User: The target is a putative pterin-4-alpha-carbinolamine dehydratase from Cystobacterineae, and the binder is a nanobody, numbered sequentially along its chain.

Target sequence: MAYDRTLLTPQELQSFLAAHPQWRHEGEMLRRTYEAPSFLAGIEFVRRLAQVAEAHDHHPDIDIRWRKVSLALSTHDAGGITFRDPKLAAEADRLFAEVGSSEGPKGA

Starting nanobody: QVKLEESGGGLVQAGGSLRLSCAASERRVIRFNKAWFRQAPGAEREFVAVISADDGSTYYADSVKGRFTISRDNAKVTVYLQMNNLKREDTAVYFCAVTLFLSGYRDEEYYIYWGQGTQVTVSS

Predicted structure:
Amino acid sequence: MAYDRTLLTPQELQSFLAAHPQWRHEGEMLRRTYEAPSFLAGIEFVRRLAQVAEAHDHHPDIDIRWRKVSLALSTHDAGGITFRDPKLAAEADRLFAEVGSSEGPKGA
Amino acid sequence: QVKLEESGGGLVQAGGSLRLSCAASERRVIRFNKAWFRQAPGAEREFVAVISADDGSTYYADSVKGRFTISRDNAKVTVYLQMNNLKREDTAVYFCAVTLFLSGYRDEEYYIYWGQGTQVTVSS
């Protein structure tokens, strides 16, 4: 399904937020700030996230402030939060868990 | 409004088989992970099986592993549960339900749309 522009219903959005309490619905976007164990771990998280974003042709707003990486997600051409947004959010959470471990990236 | 409707329940002898179906009223449901839960009389509702919307991966409760198979047909917006080698403890009302996320797939609170259920009764 290329370009899934189907908006989430309010019930679906609330279900996502209830299951993912670190994410917020603000300014018509899904937002989360991650605190990485180091600046380089945060950069590696963003690098991996960028590959996923390119593969799905769906890109978050990314703000990096030292060890804090803030994401904001929406589907601009649909005018809101679509099924693509929480899917990317879930991938971001999975990727952060991989690089946010106590050891950080090795040899990357 | 998303509506899920289960069918295929009934009375079956132990060792027998049944196939449950759950048809969705709206195509948006193909984007959801699809699961079966069941509730025996006087018991809490429990997870049975789930199939991932993304890649078709399946996960099962230990009590049904090897006997039950979940599958889907996106063209018909339908999820199935093939139940083989049925046992008396499989007697329950079976519900289909859908969720956007697999991180809590065993937890019924992650499921947003639910069917009304279909009765499966396994006799000796």
């Amino acid at each position: 399904m290329a370009y899934d522009r189907t908006l989430l219903t309010p019930q679906e959005l609330q279900s996502f937020l209830a299951a993912h309490p670190q994410w917020r619905h603000e300014g018509e976007m899904l937002r989360r700030t991650y605190e990485a164990p180091s600046f380089l771990a945060g950069i590696e998280f963003v690098r991996r996230l960028a590959q996923v974003a390119e593969a799905h042709d769906h890109h978050p707003d990314i703000d990096i402030r030292w060890r804090k990486v803030s994401l904001a997600l929406s589907t601009h051409d649909a005018g809101g939060i679509t099924f693509r947004d929480p899917k990317l959010a879930a991938e971001a959470d999975r990727l952060f868990a991989e690089v946010g471990s106590s050891e950080g990236p090795k040899g990357a | 409004q998303v509506k899920l409707e289960e069918s295929g329940g009934g009375l079956v002898q132990a060792g027998g088989s049944l196939r449950l179906s759950c048809a969705a009223s709206e195509r948006r449901v193909i984007r959801f992970n699809k699961a079966w839960f069941r509730q025996a009389p006087g018991a809490e509702r429990e997870f049975v099986a789930v199939i991932s919307a993304d890649d078709g991966s399946t996960y099962y409760a230990d009590s049904v592993k090897g006997r039950f198979t979940i599958s889907r047909d996106n063209a018909k917006v339908t999820v199935y549960l093939q139940m083989n080698n049925l046992k008396r403890e499989d007697t329950a009302v079976y519900f289909c339900a859908v969720t956007l996320f697999l991180s809590g797939y065993r937890d019924e609170e992650y499921y947003i749309y639910w069917g009304q259920g279909t009765q499966v009764t396994v006799s000796s």

All structures and binding effects discussed here are computed, not measured. The first mutant carries R28H, in CDR1. What does R28 do in the parent sequence, and how does the edit fare?

Expert: The binder's R28 forms a salt bridge with the target's E12, hydrogen-bonds to the backbone of L7 and lies against F83. Replacing it brings a predicted loss. The model gives H28 no reliable placement, so there are no new contacts to read. A plausible reason is that histidine is shorter and usually carries less positive charge than arginine, making it a weaker partner for an acid.

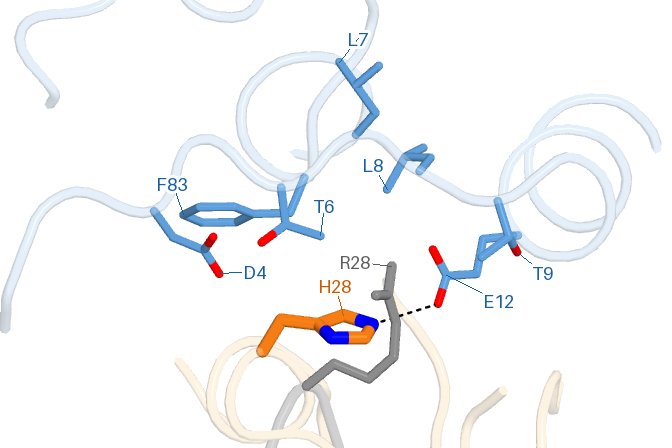
Close-up of R28H, with the old side chain in gray, the new one in orange and target residues including L7, E12 and F83 in blue. Only one of the repeated predictions is pictured each time, with dashes for its possible hydrogen bonds; the text counts only contacts that most of the models share.

User: The next mutant has F101L, in CDR3. What was the phenylalanine touching, and what does leucine do there?

Expert: F101 sits against the target's F16, H20 and P86. With leucine, the modelled interface improves, so L101 joins the parent sequence. L101 keeps F16 and P86, gives up H20, and reaches K87 and A90. Its neighbour L100 also gains contact with L8. Perhaps a smaller, flexible aliphatic chain settles more easily on this largely greasy surface than a rigid ring.

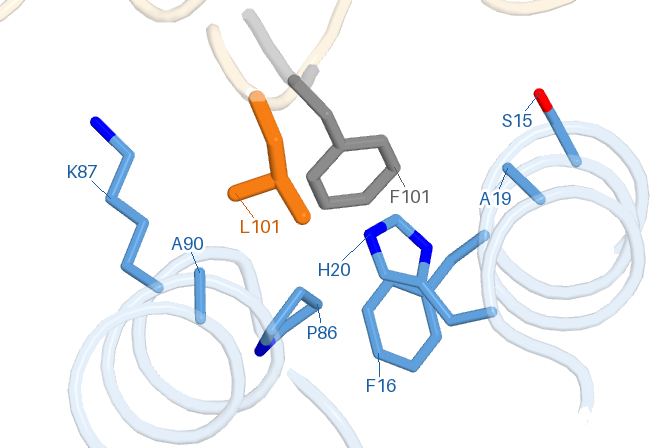
Close-up of F101L beside the target's F16, H20, P86, K87 and A90.

User: Now two edits together on that new parent sequence: R28T in CDR1 and Y110F in CDR3. What is at stake?

Expert: R28 still has its salt bridge with E12, its hydrogen bond to the backbone of L7 and its contact with F83. Y110 touches A19 and H20 and hydrogen-bonds to the backbone of A19. The pair is expected to hurt binding. T28 only grazes T6, while F110 keeps A19 but loses H20 and the hydrogen bond. The backbone of I112 does pick up a hydrogen bond to Q11, which evidently doesn't compensate. Both edits remove polar groups that were in use, and the shares of blame can't be separated.

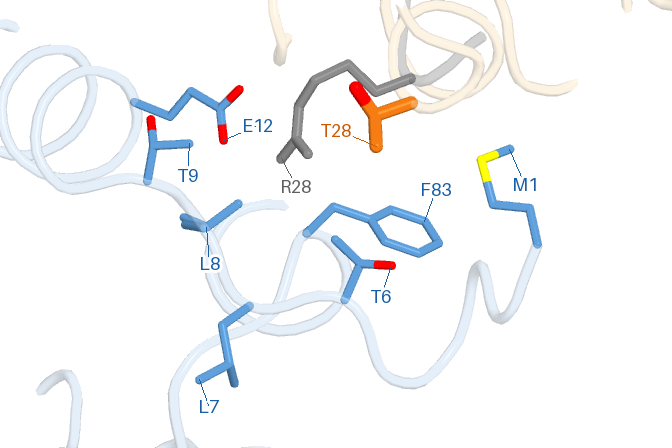
Close-up of R28T near the target's T6, L7, E12 and F83.

User: The parent sequence stays put, then. What about I112Y with Y113F, side by side in CDR3?

Expert: I112 rests on the target's Q11, E12 and S15. Y113 touches Q11 and E12 and hydrogen-bonds to E12. The predicted loss is large. The whole pose shifts: Y112 now lies on S15 and F16, F113 keeps its two neighbours without the hydrogen bond, and L101 loses K87. One likely factor is bulk at 112, another the missing hydroxyl at 113, but this mutant can't tell them apart.

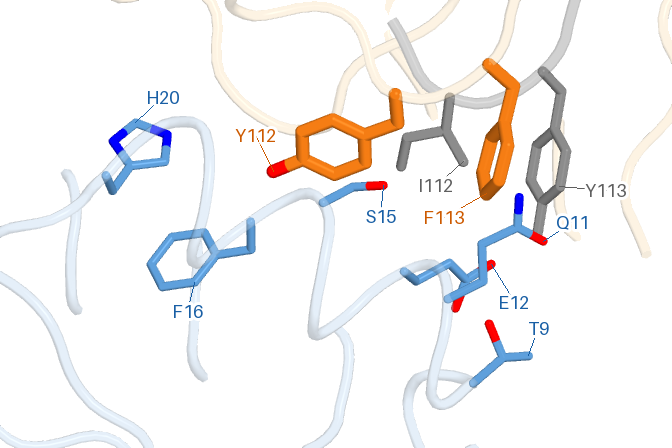
Close-up of I112Y and Y113F near the target's Q11, E12, S15 and F16.

User: Y113F comes back in the next mutant, this time with L101P. What do those two positions hold in the parent sequence?

Expert: L101 covers the target's F16, P86, K87 and A90, and Y113 has the E12 hydrogen bond plus contact with Q11 and E12. Together the edits make the modelled interface deteriorate badly, and neither new residue is placed with any confidence. Proline restricts the backbone and offers a smaller side chain than leucine, so it may disturb the loop; losing the tyrosine hydroxyl may add to the harm.

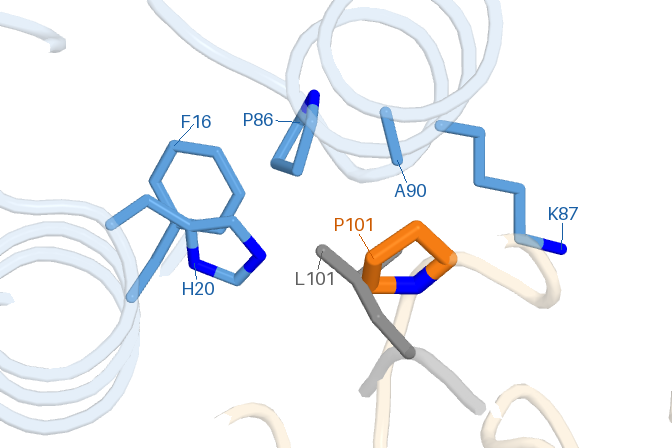
Close-up of L101P near the target's F16, P86, K87 and A90.

User: Next come F32R in CDR1 and L100M in CDR3. What do the original residues touch?

Expert: F32 lies against the target's E12 and F83, while L100 nestles among L8, F83 and P86. A severe loss is predicted for the double mutant, with no dependable position for R32 or M100. Arginine could in principle attract E12, but it would also put a charge where an aromatic ring had been. Methionine is a milder change, though the pairing leaves its own effect unknown.

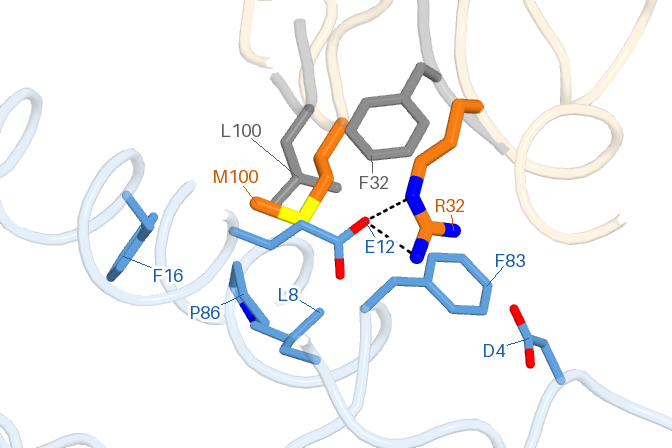
Close-up of F32R and L100M near the target's L8, E12, F83 and P86.

User: Then F32K on its own is a cleaner test. Does a lysine near E12 help?

Expert: The residue it replaces is the same F32, in contact with E12 and F83. Alone, the edit is expected to hurt binding greatly, and K32 has no trustworthy placement. Since nothing else changed, the loss belongs to this edit. A possible attraction to E12 apparently doesn't make up for swapping an aromatic ring for a charged, flexible chain.

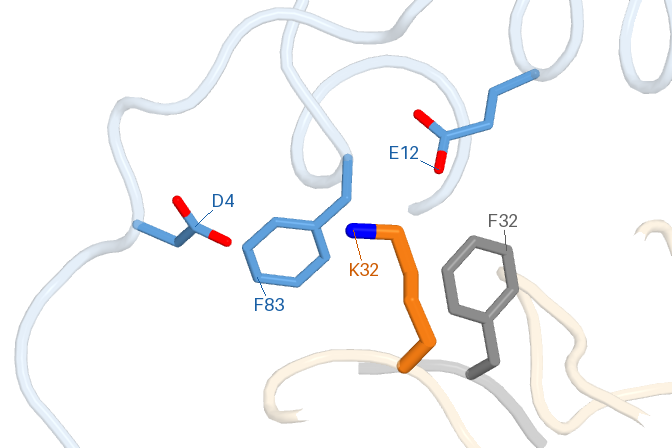
Close-up of F32K near the target's D4, E12 and F83.

User: The next mutant pairs R31N in CDR1 with Y110I in CDR3. What could those cost?

Expert: R31 forms a salt bridge with the target's D4, hydrogen-bonds to T6 and touches D4, T6 and F83. Y110 again contributes A19, H20 and the hydrogen bond to A19's backbone. The prediction is a loss. N31 keeps a hydrogen bond to D4 and contact with F83, but I110 merely brushes S15. Elsewhere R28 lets go of L7 and F83, F32 also leaves F83, and D54 gains contact with K87. Asparagine is shorter and uncharged, which may weaken the hold on D4, but the Y110 edit is mixed into the result.

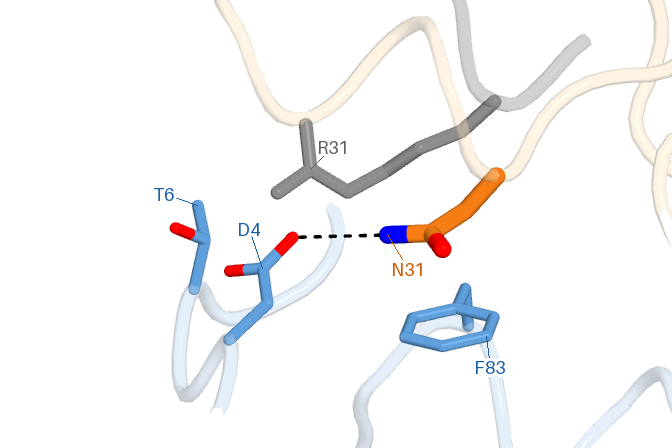
Close-up of R31N near the target's D4, T6 and F83.

User: What about F32I with L100Y, so that the aromatic and aliphatic residues trade character?

Expert: In the parent sequence F32 meets E12 and F83, and L100 meets L8, F83 and P86. The modelled interface suffers heavily from the exchange, and neither new side chain is confidently positioned. Isoleucine stays greasy but lacks the ring, while tyrosine is larger than leucine and may not fit its space. Either could be responsible.

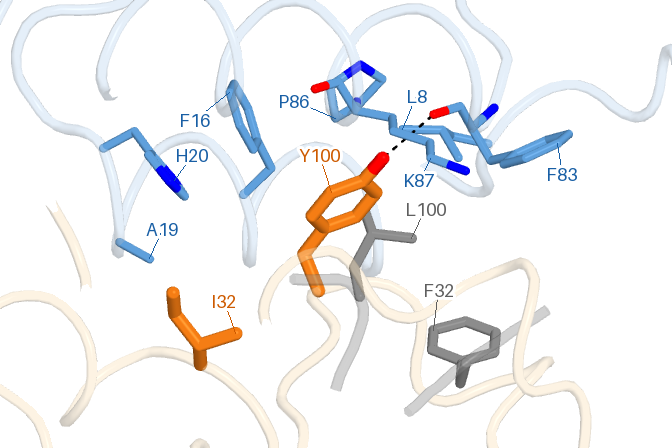
Close-up of F32I and L100Y near the target's L8, F83 and P86.

User: A gentler change at 32, then: F32Y, combined with I112Y. Does keeping the ring save it?

Expert: F32 touches E12 and F83, and I112 touches Q11, E12 and S15. Even so, a large loss is predicted, again without a reliable pose for either new residue. F32Y adds only a hydroxyl, whereas I112Y adds considerable bulk and has now appeared in two heavily losing pairs. That makes I112Y a reasonable suspect, not a proven one.

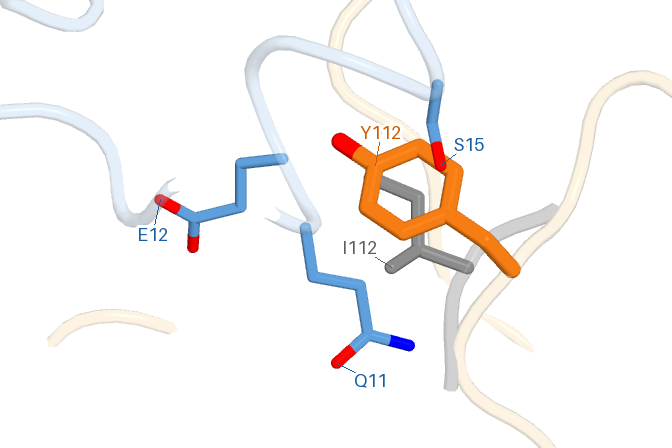
Close-up of I112Y near the target's Q11, E12 and S15.

User: Next are R31H and Y110R, which return to the positions of the R31N and Y110I mutant. What happens with these side chains?

Expert: The starting contacts are as before: R31 on D4, T6 and F83 with its salt bridge to D4, and Y110 on A19 and H20 with its backbone-directed hydrogen bond. This time there is a predicted gain, and both edits enter the parent sequence. H31 hydrogen-bonds to D4, touches D4 and F83, and uses its own backbone to hydrogen-bond to K87. R110 keeps only A19. The backbone of I112 gains a hydrogen bond to Q11, and R28 gains T6.

R28 again loses L7 and F83, and F32 loses F83, just as in the asparagine mutant, so those losses alone don't decide the outcome. The new backbone bond at 31 may help, though the pair can't assign credit.

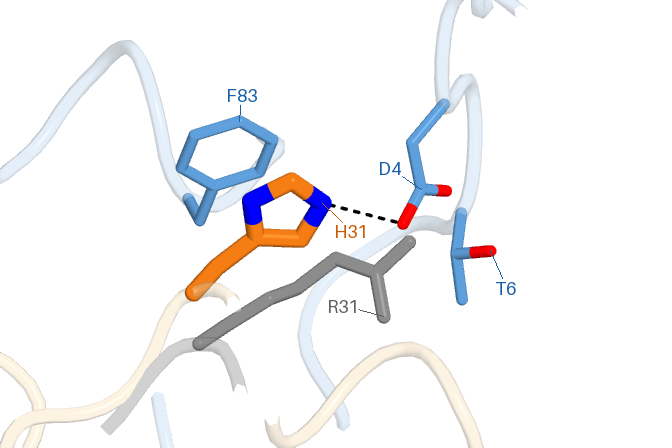
Close-up of R31H near the target's D4, T6 and F83.

User: With H31 and R110 in place, the next mutant has R28H and L101I. R28H has been seen before, but in a different background. What now?

Expert: R28 now touches T6 and keeps its salt bridge with E12; L101 lies on F16, K87 and A90. The pair is predicted to improve the interface, and it too is carried forward. H28 stays on T6 and hydrogen-bonds to E12. I101 retains all of leucine's contacts and adds H20 and P86. That broader aliphatic contact is a plausible source of the gain. Since R28H alone was predicted to hurt the starting sequence, its value may depend on its surroundings; here its own effect isn't isolated.

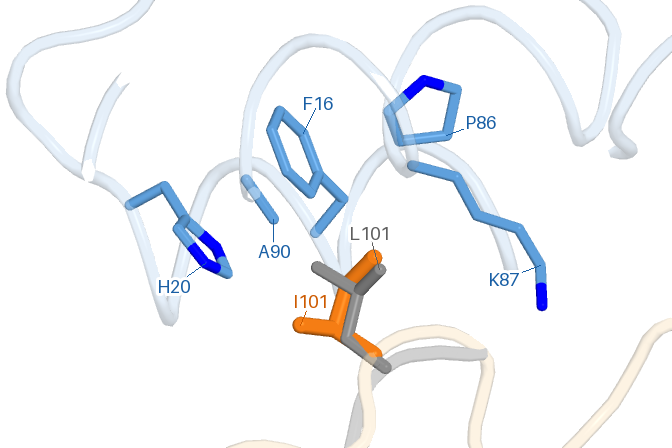
Close-up of L101I near the target's F16, H20, P86, K87 and A90.

User: On this parent sequence, what do L100Y and I112L do together?

Expert: L100 occupies its place among L8, F83 and P86. I112 touches Q11, E12 and S15, and its backbone hydrogen-bonds to Q11. The double mutant is expected to lose much of its binding, with no clear placement for Y100 or L112. Tyrosine's extra size is one possible cause. I112L is subtle, merely moving the branch of an aliphatic chain, and its separate effect remains open.

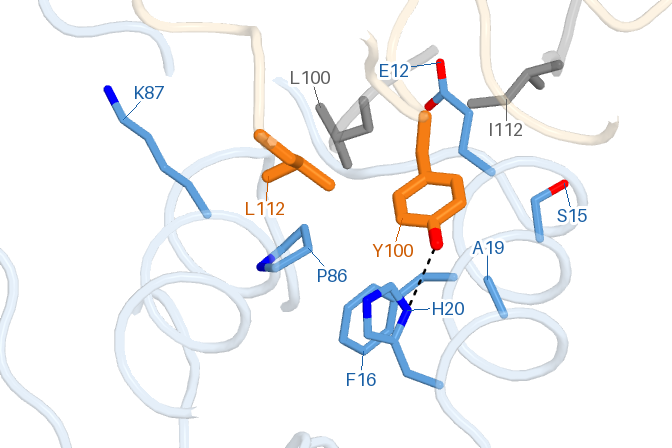
Close-up of L100Y and I112L near the target's E12, S15, F16 and P86.

User: And S103E, also in CDR3? Does a new negative charge matter there?

Expert: S103 has no steady contact with the target. The prediction is essentially unchanged, and the parent sequence stands. E103 doesn't find a steady partner either, which fits a position that plays little direct part in the interface.

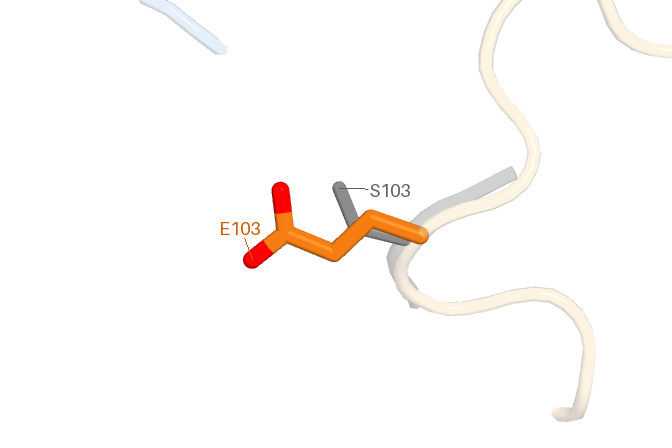
Close-up of S103E, with no target residue near enough to be drawn.

User: Now I30F in CDR1 along with Y113F. Does either residue matter in the current parent sequence?

Expert: I30 has no steady target contact. Y113 is busier: it hydrogen-bonds to T9 and E12 and lies against Q11 and E12. A large loss is predicted, and neither phenylalanine has a dependable position. Losing the hydroxyl at 113 is the likelier explanation given what each residue was doing, but the larger ring at 30 can't be cleared.

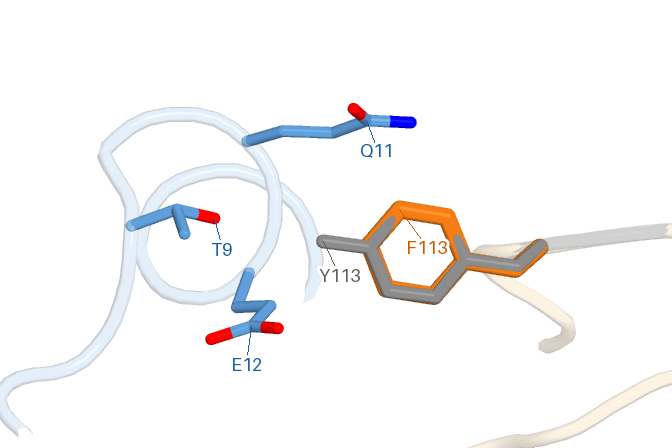
Close-up of Y113F near the target's T9, Q11 and E12, with the variant laid onto the earlier design's pose.

User: What if H28 goes back to arginine while 31 becomes tyrosine, as H28R and H31Y?

Expert: H28 touches T6 and hydrogen-bonds to E12. H31 has its D4 hydrogen bond, its contacts with D4 and F83, and its backbone bond to K87. The modelled interface deteriorates sharply. Yet R28 recovers the E12 salt bridge, the L7 backbone bond and F83, and F32 regains F83 as well. Y31 turns to Y3 and F83, dropping D4 and K87, while I112 loses its backbone bond to Q11 and Y113 its bond to T9. The lost D4 partner may matter, but the contacts don't fully explain so large a drop.

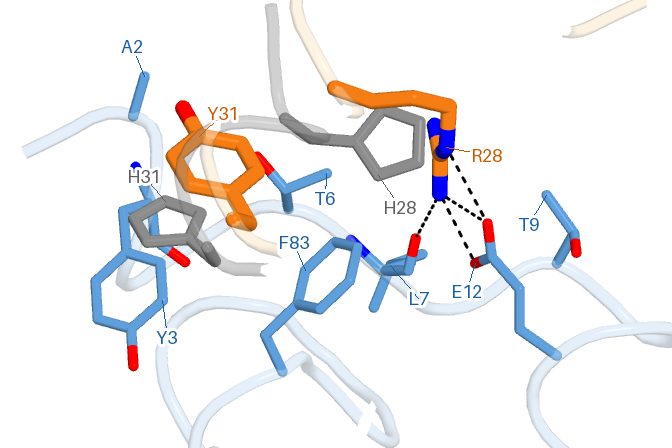
Close-up of H28R and H31Y near the target's Y3, T6, L7, E12 and F83.

User: F32K is tried again on this parent sequence, where F32 touches only E12. Is lysine tolerated now?

Expert: No: the predicted loss is again large, and K32 has no reliable pose. The single edit fails in both backgrounds, even with the F83 contact already gone. A positive charge near E12 still seems a poor substitute for the aromatic ring.

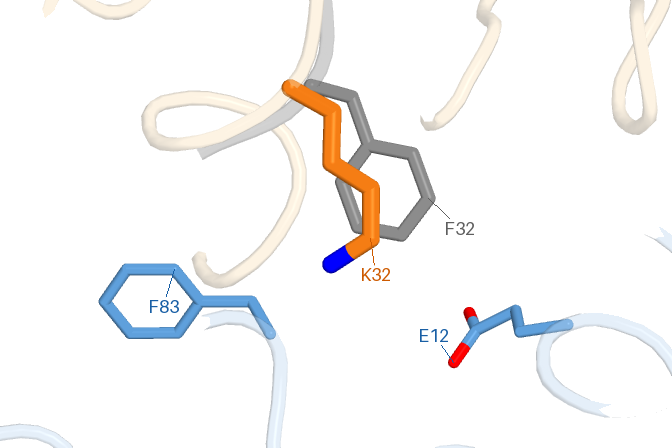
Close-up of F32K near the target's E12 and F83, with the variant laid onto the earlier design's pose.

User: One more position, in CDR2: D54S. What does the aspartate contribute?

Expert: D54 makes a salt bridge with the target's K87. Changing it to serine is expected to hurt severely. The nanobody adopts a different pose, and S54 has no steady contact. Serine has no charge with which to hold K87, so the lost salt bridge is a likely contributor.

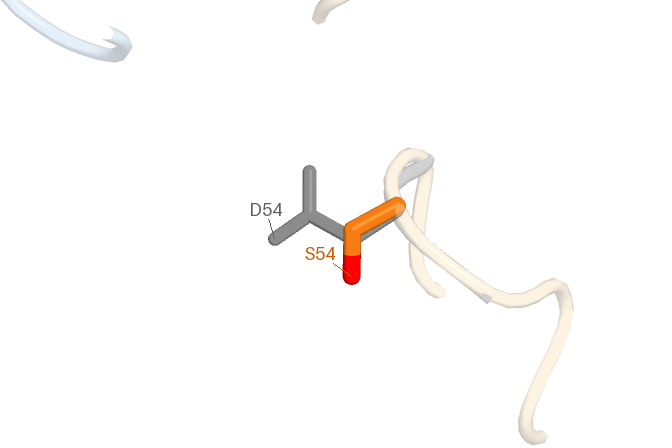
Close-up of D54S, with the old binder laid onto the new pose and no target residue near enough to be drawn.

User: Which sequence is the overall best, and what separates it from the start?

Expert: It is the parent sequence carrying R28H, R31H, F101I and Y110R, with a large predicted gain over the starting nanobody.

Best nanobody: QVKLEESGGGLVQAGGSLRLSCAASERHVIHFNKAWFRQAPGAEREFVAVISADDGSTYYADSVKGRFTISRDNAKVTVYLQMNNLKREDTAVYFCAVTLILSGYRDEERYIYWGQGTQVTVSS

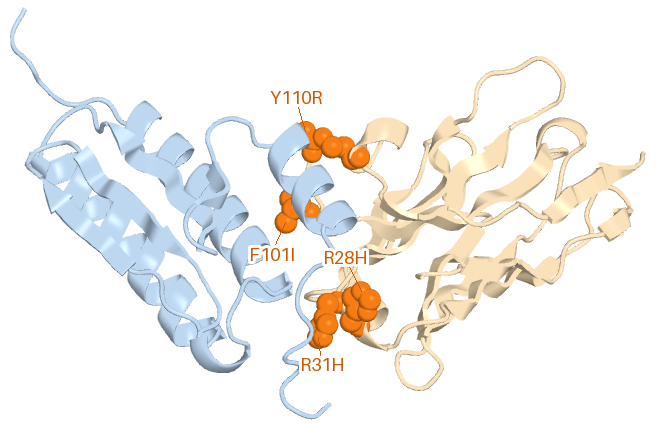
The whole complex, with the target in pale blue, the binder in pale orange and the changed side chains as orange spheres.

User: So what does this target want from a binder?

Expert: The predictions favor a greasy CDR3 centre flanked by well-placed polar contacts. At 101, a medium-sized aliphatic suits the surface formed by F16, H20, P86, K87 and A90: leucine beats phenylalanine on its own, and isoleucine belongs to a later winning pair. Proline is best avoided, though it was tested only alongside Y113F. Keep L100 against L8, F83 and P86, and I112 against Q11, E12 and S15; every mutant altering either is predicted to lose heavily, but always with a second edit.

In CDR1, keep F32. Lysine fails alone twice, and arginine, isoleucine and tyrosine fail in pairs. Keep D54 as well, an acid facing K87. Y113 should probably retain its hydroxyl near E12, since all three pairs containing Y113F lose badly.

Positions 28 and 31 want polar side chains that can engage E12 and D4. Histidine at both works in the best design, but at 28 it hurts the starting sequence, so background matters. At 110, arginine appears in a winning pair while phenylalanine and isoleucine appear in losing ones; that is a lead, not a rule. Position 103 looks free to vary, at least from serine to glutamate.

Above all, the predictions warn against trading a fitted greasy residue for charge or bulk, or giving up a polar group that already has a partner.